# An antibody Fv against a Parcubacteria cytidine deaminase

This site on cytidine deaminase from the Parcubacteria group mixes aromatic rings with polar side chains and exposed backbone, spread over loops and helices. A binder has to cover the nonpolar surface while supplying partners for the polar groups it buries. All structures and outcomes here come from computation, and none is measured in the laboratory.

Target sequence: MLPDSYAVILAARAMEATKKAYAPYSNFPVGAAVAHTSKIAIGCNVENQSFGLTMCAERVAIYSAITTGWLNKTTKITALAVYAVNQDYVKPCGACLQVISEFADENTVILLMDRSNGPIKQLKFADLLPQAFSLE

Starting Fv: VH: QVQLVQSGAEVKKPGSSVKVSCKASGGIFSEMILSWVRQAPGQGLEWMGRIILFYDATNYAQKFQGRVTITADKSTSTAYMELSSLRSEDTAVYYCARDATRKPELRGVLDYWGQGTLVTVSS VL: DIQMTQSPSSVSASVGDRVTITCRASQGISKWLAWYQQTPGKAPKLLIYAASKLQSGVPSRFSGSGSGTDFTLTISSLQPEDFATYYCQQSPSVPLTFGPGTKVDIK

Backbone model:
Amino acid sequence: MLPDSYAVILAARAMEATKKAYAPYSNFPVGAAVAHTSKIAIGCNVENQSFGLTMCAERVAIYSAITTGWLNKTTKITALAVYAVNQDYVKPCGACLQVISEFADENTVILLMDRSNGPIKQLKFADLLPQAFSLE
Amino acid sequence: QVQLVQSGAEVKKPGSSVKVSCKASGGIFSEMILSWVRQAPGQGLEWMGRIILFYDATNYAQKFQGRVTITADKSTSTAYMELSSLRSEDTAVYYCARDATRKPELRGVLDYWGQGTLVTVSS
Amino acid sequence: DIQMTQSPSSVSASVGDRVTITCRASQGISKWLAWYQQTPGKAPKLLIYAASKLQSGVPSRFSGSGSGTDFTLTISSLQPEDFATYYCQQSPSVPLTFGPGTKVDIK
Repeated sequence: MLPDSYAVILAARAMEATKKAYAPYSNFPVGAAVAHTSKIAIGCNVENQSFGLTMCAERVAIYSAITTGWLNKTTKITALAVYAVNQDYVKPCGACLQVISEFADENTVILLMDRSNGPIKQLKFADLLPQAFSLE
Repeated sequence: QVQLVQSGAEVKKPGSSVKVSCKASGGIFSEMILSWVRQAPGQGLEWMGRIILFYDATNYAQKFQGRVTITADKSTSTAYMELSSLRSEDTAVYYCARDATRKPELRGVLDYWGQGTLVTVSS
Repeated sequence: DIQMTQSPSSVSASVGDRVTITCRASQGISKWLAWYQQTPGKAPKLLIYAASKLQSGVPSRFSGSGSGTDFTLTISSLQPEDFATYYCQQSPSVPLTFGPGTKVDIK
């Protein structure tokens, strides 16, 4: 698992990113922070009138990391933090888990936060998407 | 046009649980936001919570936090509301309803409703 | 949480009457207010959203107005099918909350 100081930095970045969310259709603001070692990118959800065109915070963060040049198939995600305002320990949706999986390995950690600054929950990515990889 | 069809009436004993289903048709289920609203006999409407299917996320009213669980099965286009530790005051008609999210002006507005499911809690 | 109140709690009226129902939010909600009609034994039906916009298929005798905290629903000429209970609802803030309802009864 990750050191507490590292997890706290990513959690703070994800929580701050919620302030920029564009969620007028659901009123469900979400922020995410993705990291490889010391490189961090953030994202927030961006909703669309055609709700299927909505982009989750996790995917915005990943796309930003790729565009800024430090994330690729050989650099793996160290950690991804996600937070939904006034919610506790919300996990990435299935579509976001599939996108994360393109850049994840067995060491990738997902960080979940509660609304009250309780303990940061650390989950191995493999535990969140075991069925997709099992090809069992 | 969207249709929401709910499971039939149920009679339950205090302390048990009930799970009401809501099958959606006429839309893209994975893009829906579905709310659950109840109405005790002779009383007003009370929002219980919702599921935002695109995010696989739920919001619950504080009154029901810890007792209500809202889930969905995307393969059958069906949402579920489970209420545990039932009491006599949980006797009500339970509705599922679609949140109309296509415009900011419609957010949180419930434009399609299921027919309702009567849950009676009695000893 | 945003509390919603309605006035009156009930009204007795005759066919052809003008009926006005008021709704008040405990804090400002801009124009984000919906009205529902419920006849006995049926699910609620959306009438008005965004304080003043008629849902498709709703007769023009229904109208809504207001913003901020104070809102009204008006039925300009009451018809037999309009004897029902009317609920207001604030729409964007979770938890969604309804007014206690206004029953419109035949005189």

Binder residues are marked HC (heavy chain) or LC (light chain), and unmarked residues belong to the target. Numbering runs sequentially along each chain and follows no antibody scheme. Each step is built on the current lead and compared with it.

## The loops around F28 and F51

Step 1 makes HC I52L and LC P92Y. HC I52 lies against F28 and F51, and the backbone of LC P92 hydrogen-bonds to N27. The result is a better predicted binder, which becomes the current lead. HC L52 keeps only F28 and LC Y92 just grazes N27, while HC I33 loses F51 and HC R107 loses Y25. These contacts do not explain the gain.

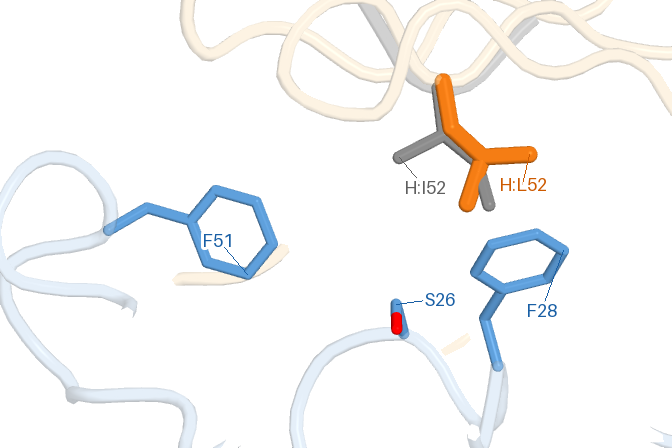
HC I52L near target S26, F28 and F51, with the old side chain gray, the new one orange and target residues blue. Dashes in these pictures mark polar contacts in a single prediction; only those that persist from model to model count as bonds in the text.

Step 2 is HC F54Y, at a ring that rests on F51, T54 and C56. The computed verdict is essentially unchanged binding, and the swap is not kept. The tyrosine adds contact with G52 and hydrogen bonds to R59 and the T54 backbone, and the HC R102 backbone bonds to Q49. The cost of stripping water from these groups may offset the new bonds.

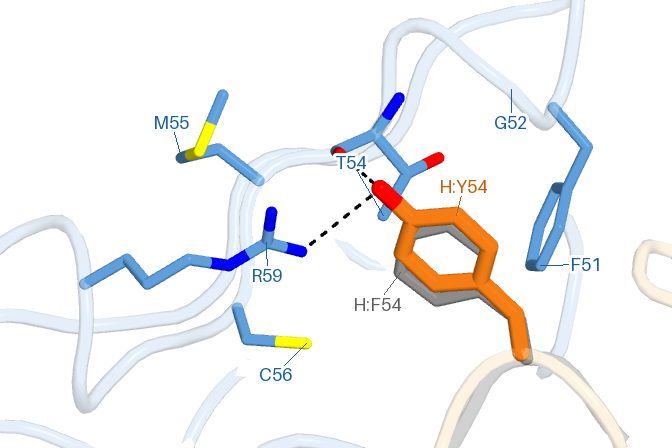
HC F54Y with target F51, G52, T54, C56 and R59.

Step 3 combines HC F54Y/T101M with LC P95E. HC F54 sits as before, HC T101 only brushes Y25, Q49 and F51, and LC P95 has no lasting contact. Against the current lead, predicted binding is stronger, and all three swaps carry forward. HC Y54 again bonds to T54 and R59, HC M101 reaches F51, and LC V94 meets N27, while LC E95 stays clear of the target. Since the tyrosine alone was neutral, methionine's longer nonpolar reach is a plausible contributor, though it is not isolated.

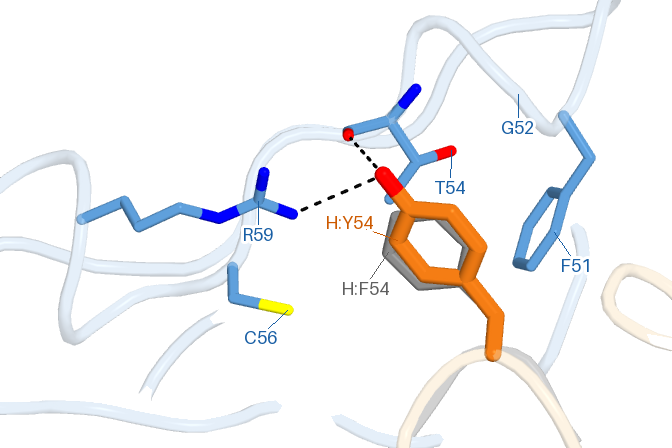
HC F54Y beside target F51, T54, C56 and R59.

## Polar contacts of CDR-H1 and CDR-H2

Step 4 makes HC E31R/D56N. HC E31 lies on F51 and G52 and bonds to the G52 backbone, while HC D56 touches C93 and bonds to the G94 backbone. The variant is predicted to underperform the current lead by a wide margin. Both backbone bonds disappear: HC R31 still covers F51 and G52, but HC N56 hardly reaches C93. Carboxylates probably suit these helical positions because they readily accept bonds from backbone NH groups.

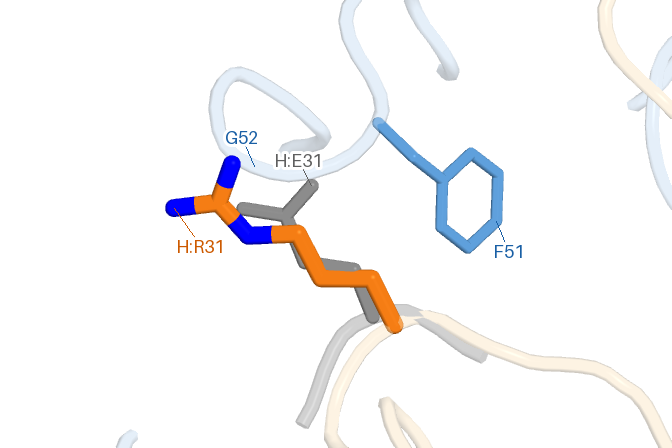
HC E31R with target F51 and G52.

Step 5 is HC Y55E. This tyrosine nestles among F28, F51, T54 and C56 and hydrogen-bonds to N45 and E47. The swap gives a much worse predicted binder, with no reliable bound arrangement. Glutamate likely fails to fill the ring's space and would bring negative charge close to E47.

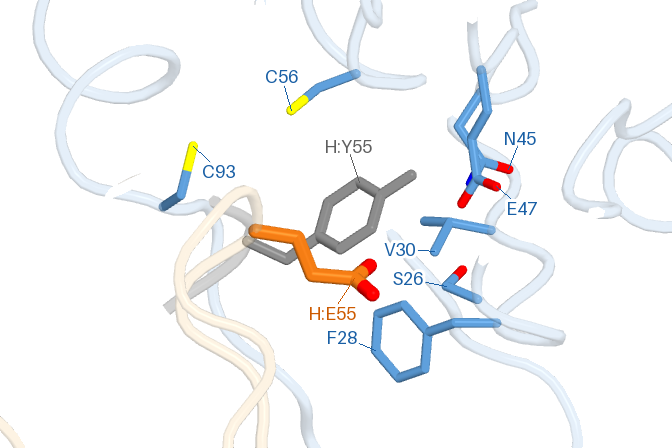
HC Y55E, laid onto the earlier design's pose, near target F28, N45, E47 and C56.

Step 6 joins HC Y55M/K103S with LC S93R. HC Y55 holds the pocket just described, while HC K103 skims Y25 and LC S93 skims N27. The computed verdict is sharply reduced binding, and the Fv cannot be placed with confidence. Methionine lacks both ring and hydroxyl, a likely cause, although the other swaps may contribute.

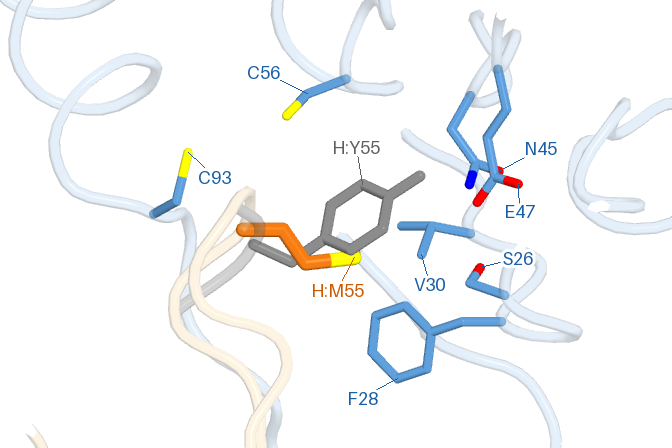
HC Y55M, overlaid on the earlier design's pose, near target F28, N45, E47 and C56.

## CDR-H2 and the neighbouring heavy-chain loops

Step 7, HC L52I/Y54F/M101T, restores the starting heavy chain. HC L52 touches F28, HC Y54 bonds to T54 and R59, and HC M101 covers F51. Relative to the current lead, modelled binding is weaker. HC I52 regains F51, but HC F54 forms no hydrogen bonds, HC T101 only grazes Y25 and Q49, and HC Y55 loses F51. The retained heavy-chain swaps therefore appear to help as a group.

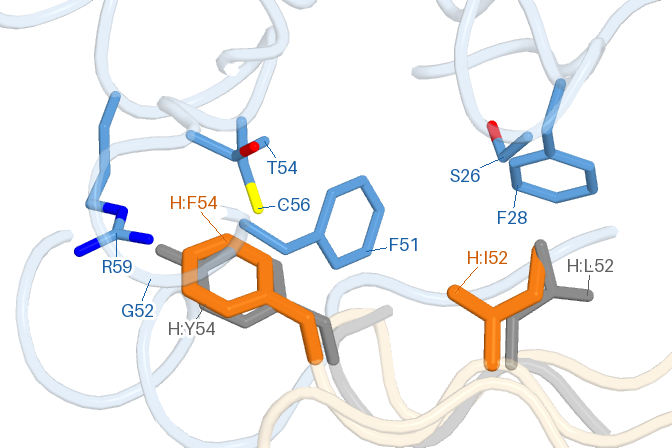
HC L52I/Y54F with target F28, F51, T54, C56 and R59.

Step 8 makes HC I33M/Y55R/A57L. HC I33 rests on S26, HC Y55 fills its pocket, and HC A57 sits against F28. This design is expected to underperform the current lead. HC R55 trades the tyrosine's partners for a salt bridge with E58 and a bond to the K91 backbone. HC M33 adds F28, and HC L57 adds Q87 and V90. Despite further new packing by HC R50 and HC L52, the hydrogen bonds of HC R50 and HC Y54 vanish, suggesting that the loop shifts at the expense of its polar fit.

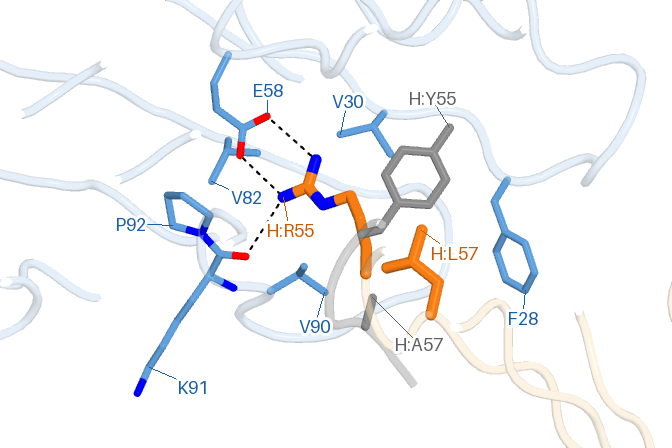
HC Y55R/A57L with target F28, E58, V90 and K91.

Step 9 is HC E31D/Y55F/P104G. HC E31 bonds to G52, HC Y55 bonds to N45 and E47, and HC P104 lies on P24 and Y25. The prediction is a far worse binder, with no dependable docking. A shorter acid, a missing hydroxyl and a more flexible CDR-H3 could each be responsible.

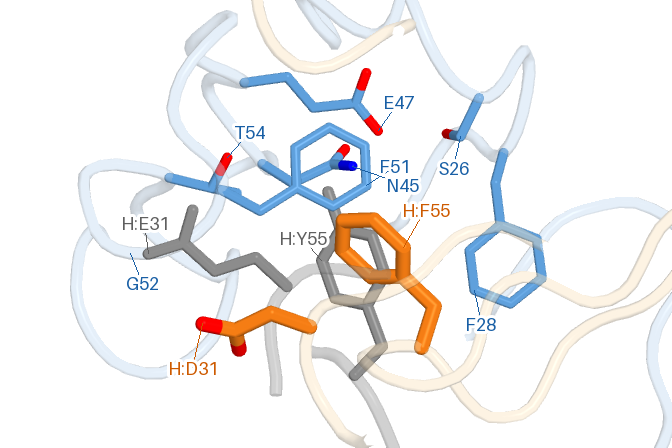
HC E31D/Y55F near target F28, N45, E47, F51 and G52.

Step 10 makes HC E31R/Y54F/M101T, at residues that all touch F51 and between them bond to G52, T54 and R59. The modelled verdict is reduced binding. HC R31 touches only G52, HC F54 packs without hydrogen bonds, and HC T101 makes only glancing contact. The drop is smaller than in step 4, which shares HC E31R, hinting that losing HC D56 was costly there.

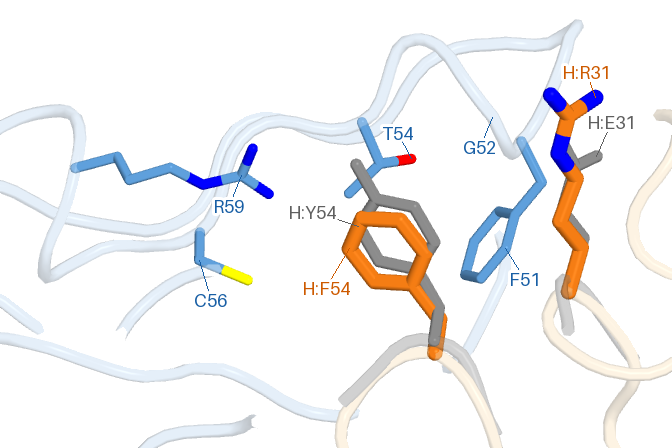
HC E31R/Y54F with target F51, G52, T54, C56 and R59.

## CDR-H3 and CDR-L1

Step 11 is HC M101V/P104F. The methionine covers F51, and the proline meets P24 and Y25. Against the current lead, predicted binding is far weaker, and no trustworthy complex forms. Valine may be too short to reach F51, and phenylalanine may crowd the target or reshape the loop.

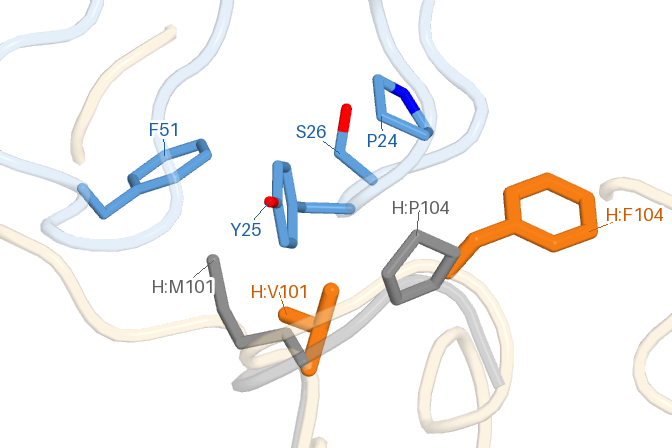
HC M101V/P104F, laid onto the earlier design's pose, near target P24, Y25 and F51.

Step 12 is LC W32Y, at a tryptophan with no persistent target contact. The variant is predicted to outperform the current lead and takes its place. The tyrosine makes no persistent contact either, so any benefit is presumably indirect, perhaps through the seating of nearby loops.

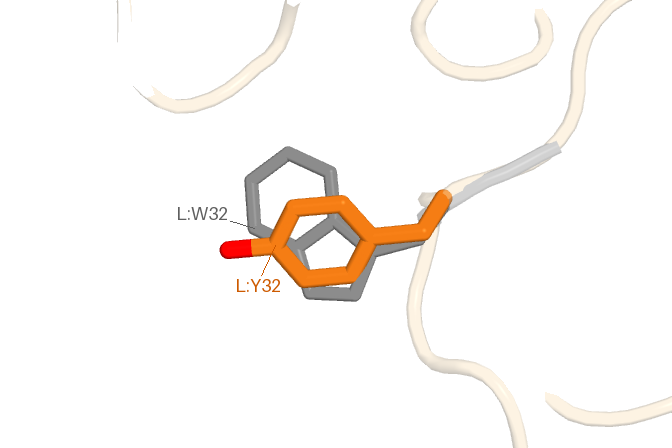
LC W32Y, with no target residue close enough to be drawn.

## The tip of CDR-H2 and its flanks

Step 13 is HC A57I, where alanine sits against F28. It gives a much worse computed binder. Isoleucine keeps F28 and adds V90, but HC Y54 loses C56. Extra bulk probably nudges the loop out of place, which would also fit the leucine in step 8.

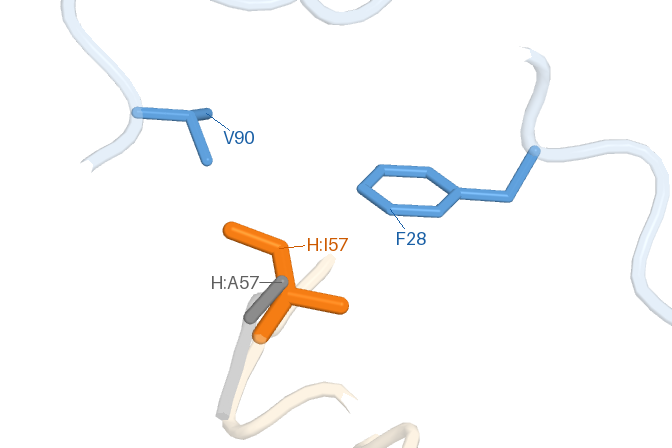
HC A57I with target F28 and V90.

Step 14 makes HC Y54W/P104M. HC Y54 lies on F51, G52, T54 and C56 and bonds to T54 and R59, while HC P104 rests on P24 and Y25. The predicted verdict is greatly reduced binding, with the Fv's placement uncertain. Tryptophan may be too large for a space that accepts phenylalanine or tyrosine, though losing the rigid proline could matter as much.

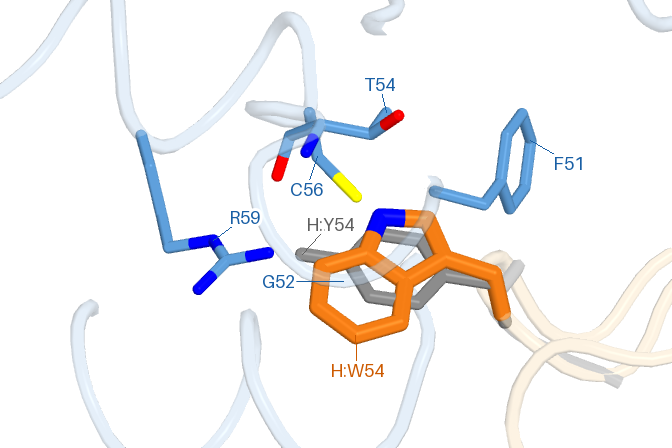
HC Y54W, overlaid on the earlier design's pose, near target F51, T54, C56 and R59.

Step 15 is HC Y55V, again at the ring that spans from F28 and F51 to N45 and E47. Compared with the current lead, modelled binding is much weaker, and no credible binding mode emerges. Valine likely leaves the pocket partly empty and its polar groups unpaired.

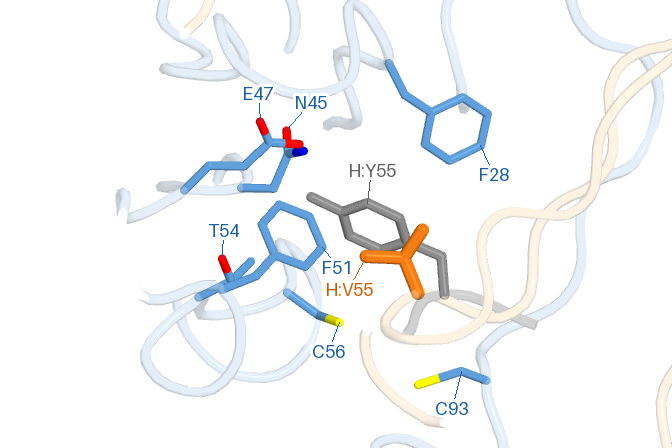
HC Y55V, laid onto the earlier design's pose, near target F28, N45, E47 and F51.

Step 16 combines HC I33S/R107F with LC S93H. HC I33 touches S26, HC R107 lies against N27, and LC S93 is only just in range of N27. The design is expected to fall far short of the current lead, and its position on the target is unresolved. Less packing at S26 and new rings near polar N27 are both possible causes.

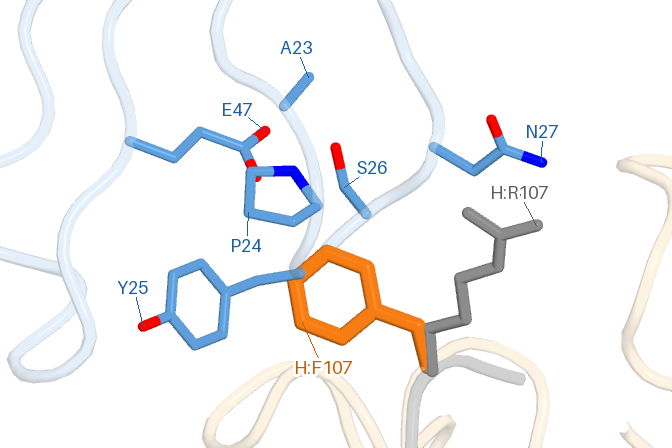
HC R107F, overlaid on the earlier design's pose, near target Y25, S26 and N27.

Step 17 is HC Y55F alone, removing just the hydroxyl that bonds to N45 and E47. The outcome is a far worse predicted binder. The ring still contacts F28, F51, T54 and C56, but the hydrogen bonds are gone. This is the clearest sign that filling the pocket is not enough and that its polar groups need a partner.

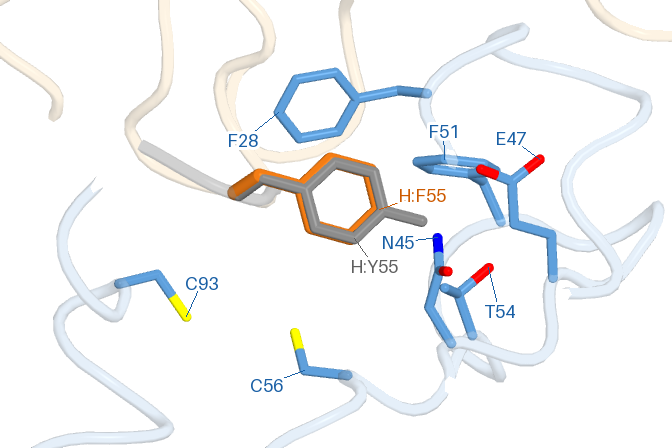
HC Y55F with target F28, N45, E47, F51, T54 and C56.

## What the target asks of a binder

The best design comes from step 12 and carries HC I52L/F54Y/T101M and LC W32Y/P92Y/P95E. It is predicted to bind far better than the start, with a confidently modelled interface.

Final Fv: VH: QVQLVQSGAEVKKPGSSVKVSCKASGGIFSEMILSWVRQAPGQGLEWMGRILLYYDATNYAQKFQGRVTITADKSTSTAYMELSSLRSEDTAVYYCARDAMRKPELRGVLDYWGQGTLVTVSS VL: DIQMTQSPSSVSASVGDRVTITCRASQGISKYLAWYQQTPGKAPKLLIYAASKLQSGVPSRFSGSGSGTDFTLTISSLQPEDFATYYCQQSYSVELTFGPGTKVDIK

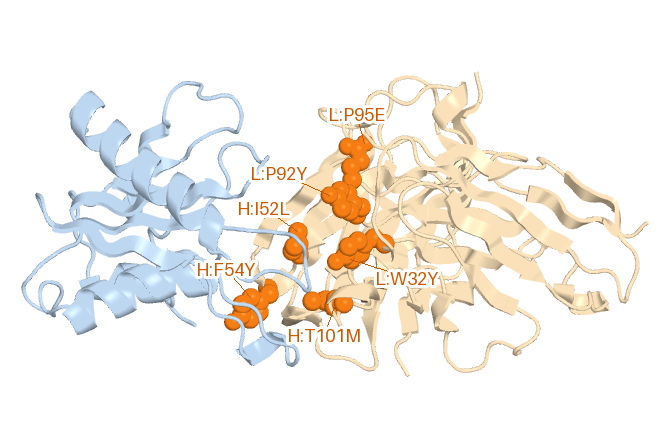
The final complex, with the target pale blue, the binder pale orange and side chains that differ from the start as orange spheres.

The predictions favor an interface centred on CDR-H2. HC 55 needs tyrosine, with its ring against F28 and F51 and its hydroxyl toward N45 and E47. Every variant that replaces it fares worse. Alanine suits HC 57, and the acids HC E31 and HC D56 appear well matched to the backbone at G52 and G94. HC R50 and HC N59 add hydrogen bonds to S26 and Q87.

HC L52, HC Y54 and HC M101 are favored as a set around F28 and F51, although the tyrosine alone is neutral. HC P104 seems worth keeping against P24 and Y25, on evidence from combined swaps only. Tyrosine is preferred at LC 32 despite making no steady contact, while the separate value of LC Y92 and LC E95 is unknown.

The predictions argue against removing the HC Y55 hydroxyl, adding bulk at HC 57, replacing the acids that bond to the target's backbone, and trading established hydrogen bonds for extra packing.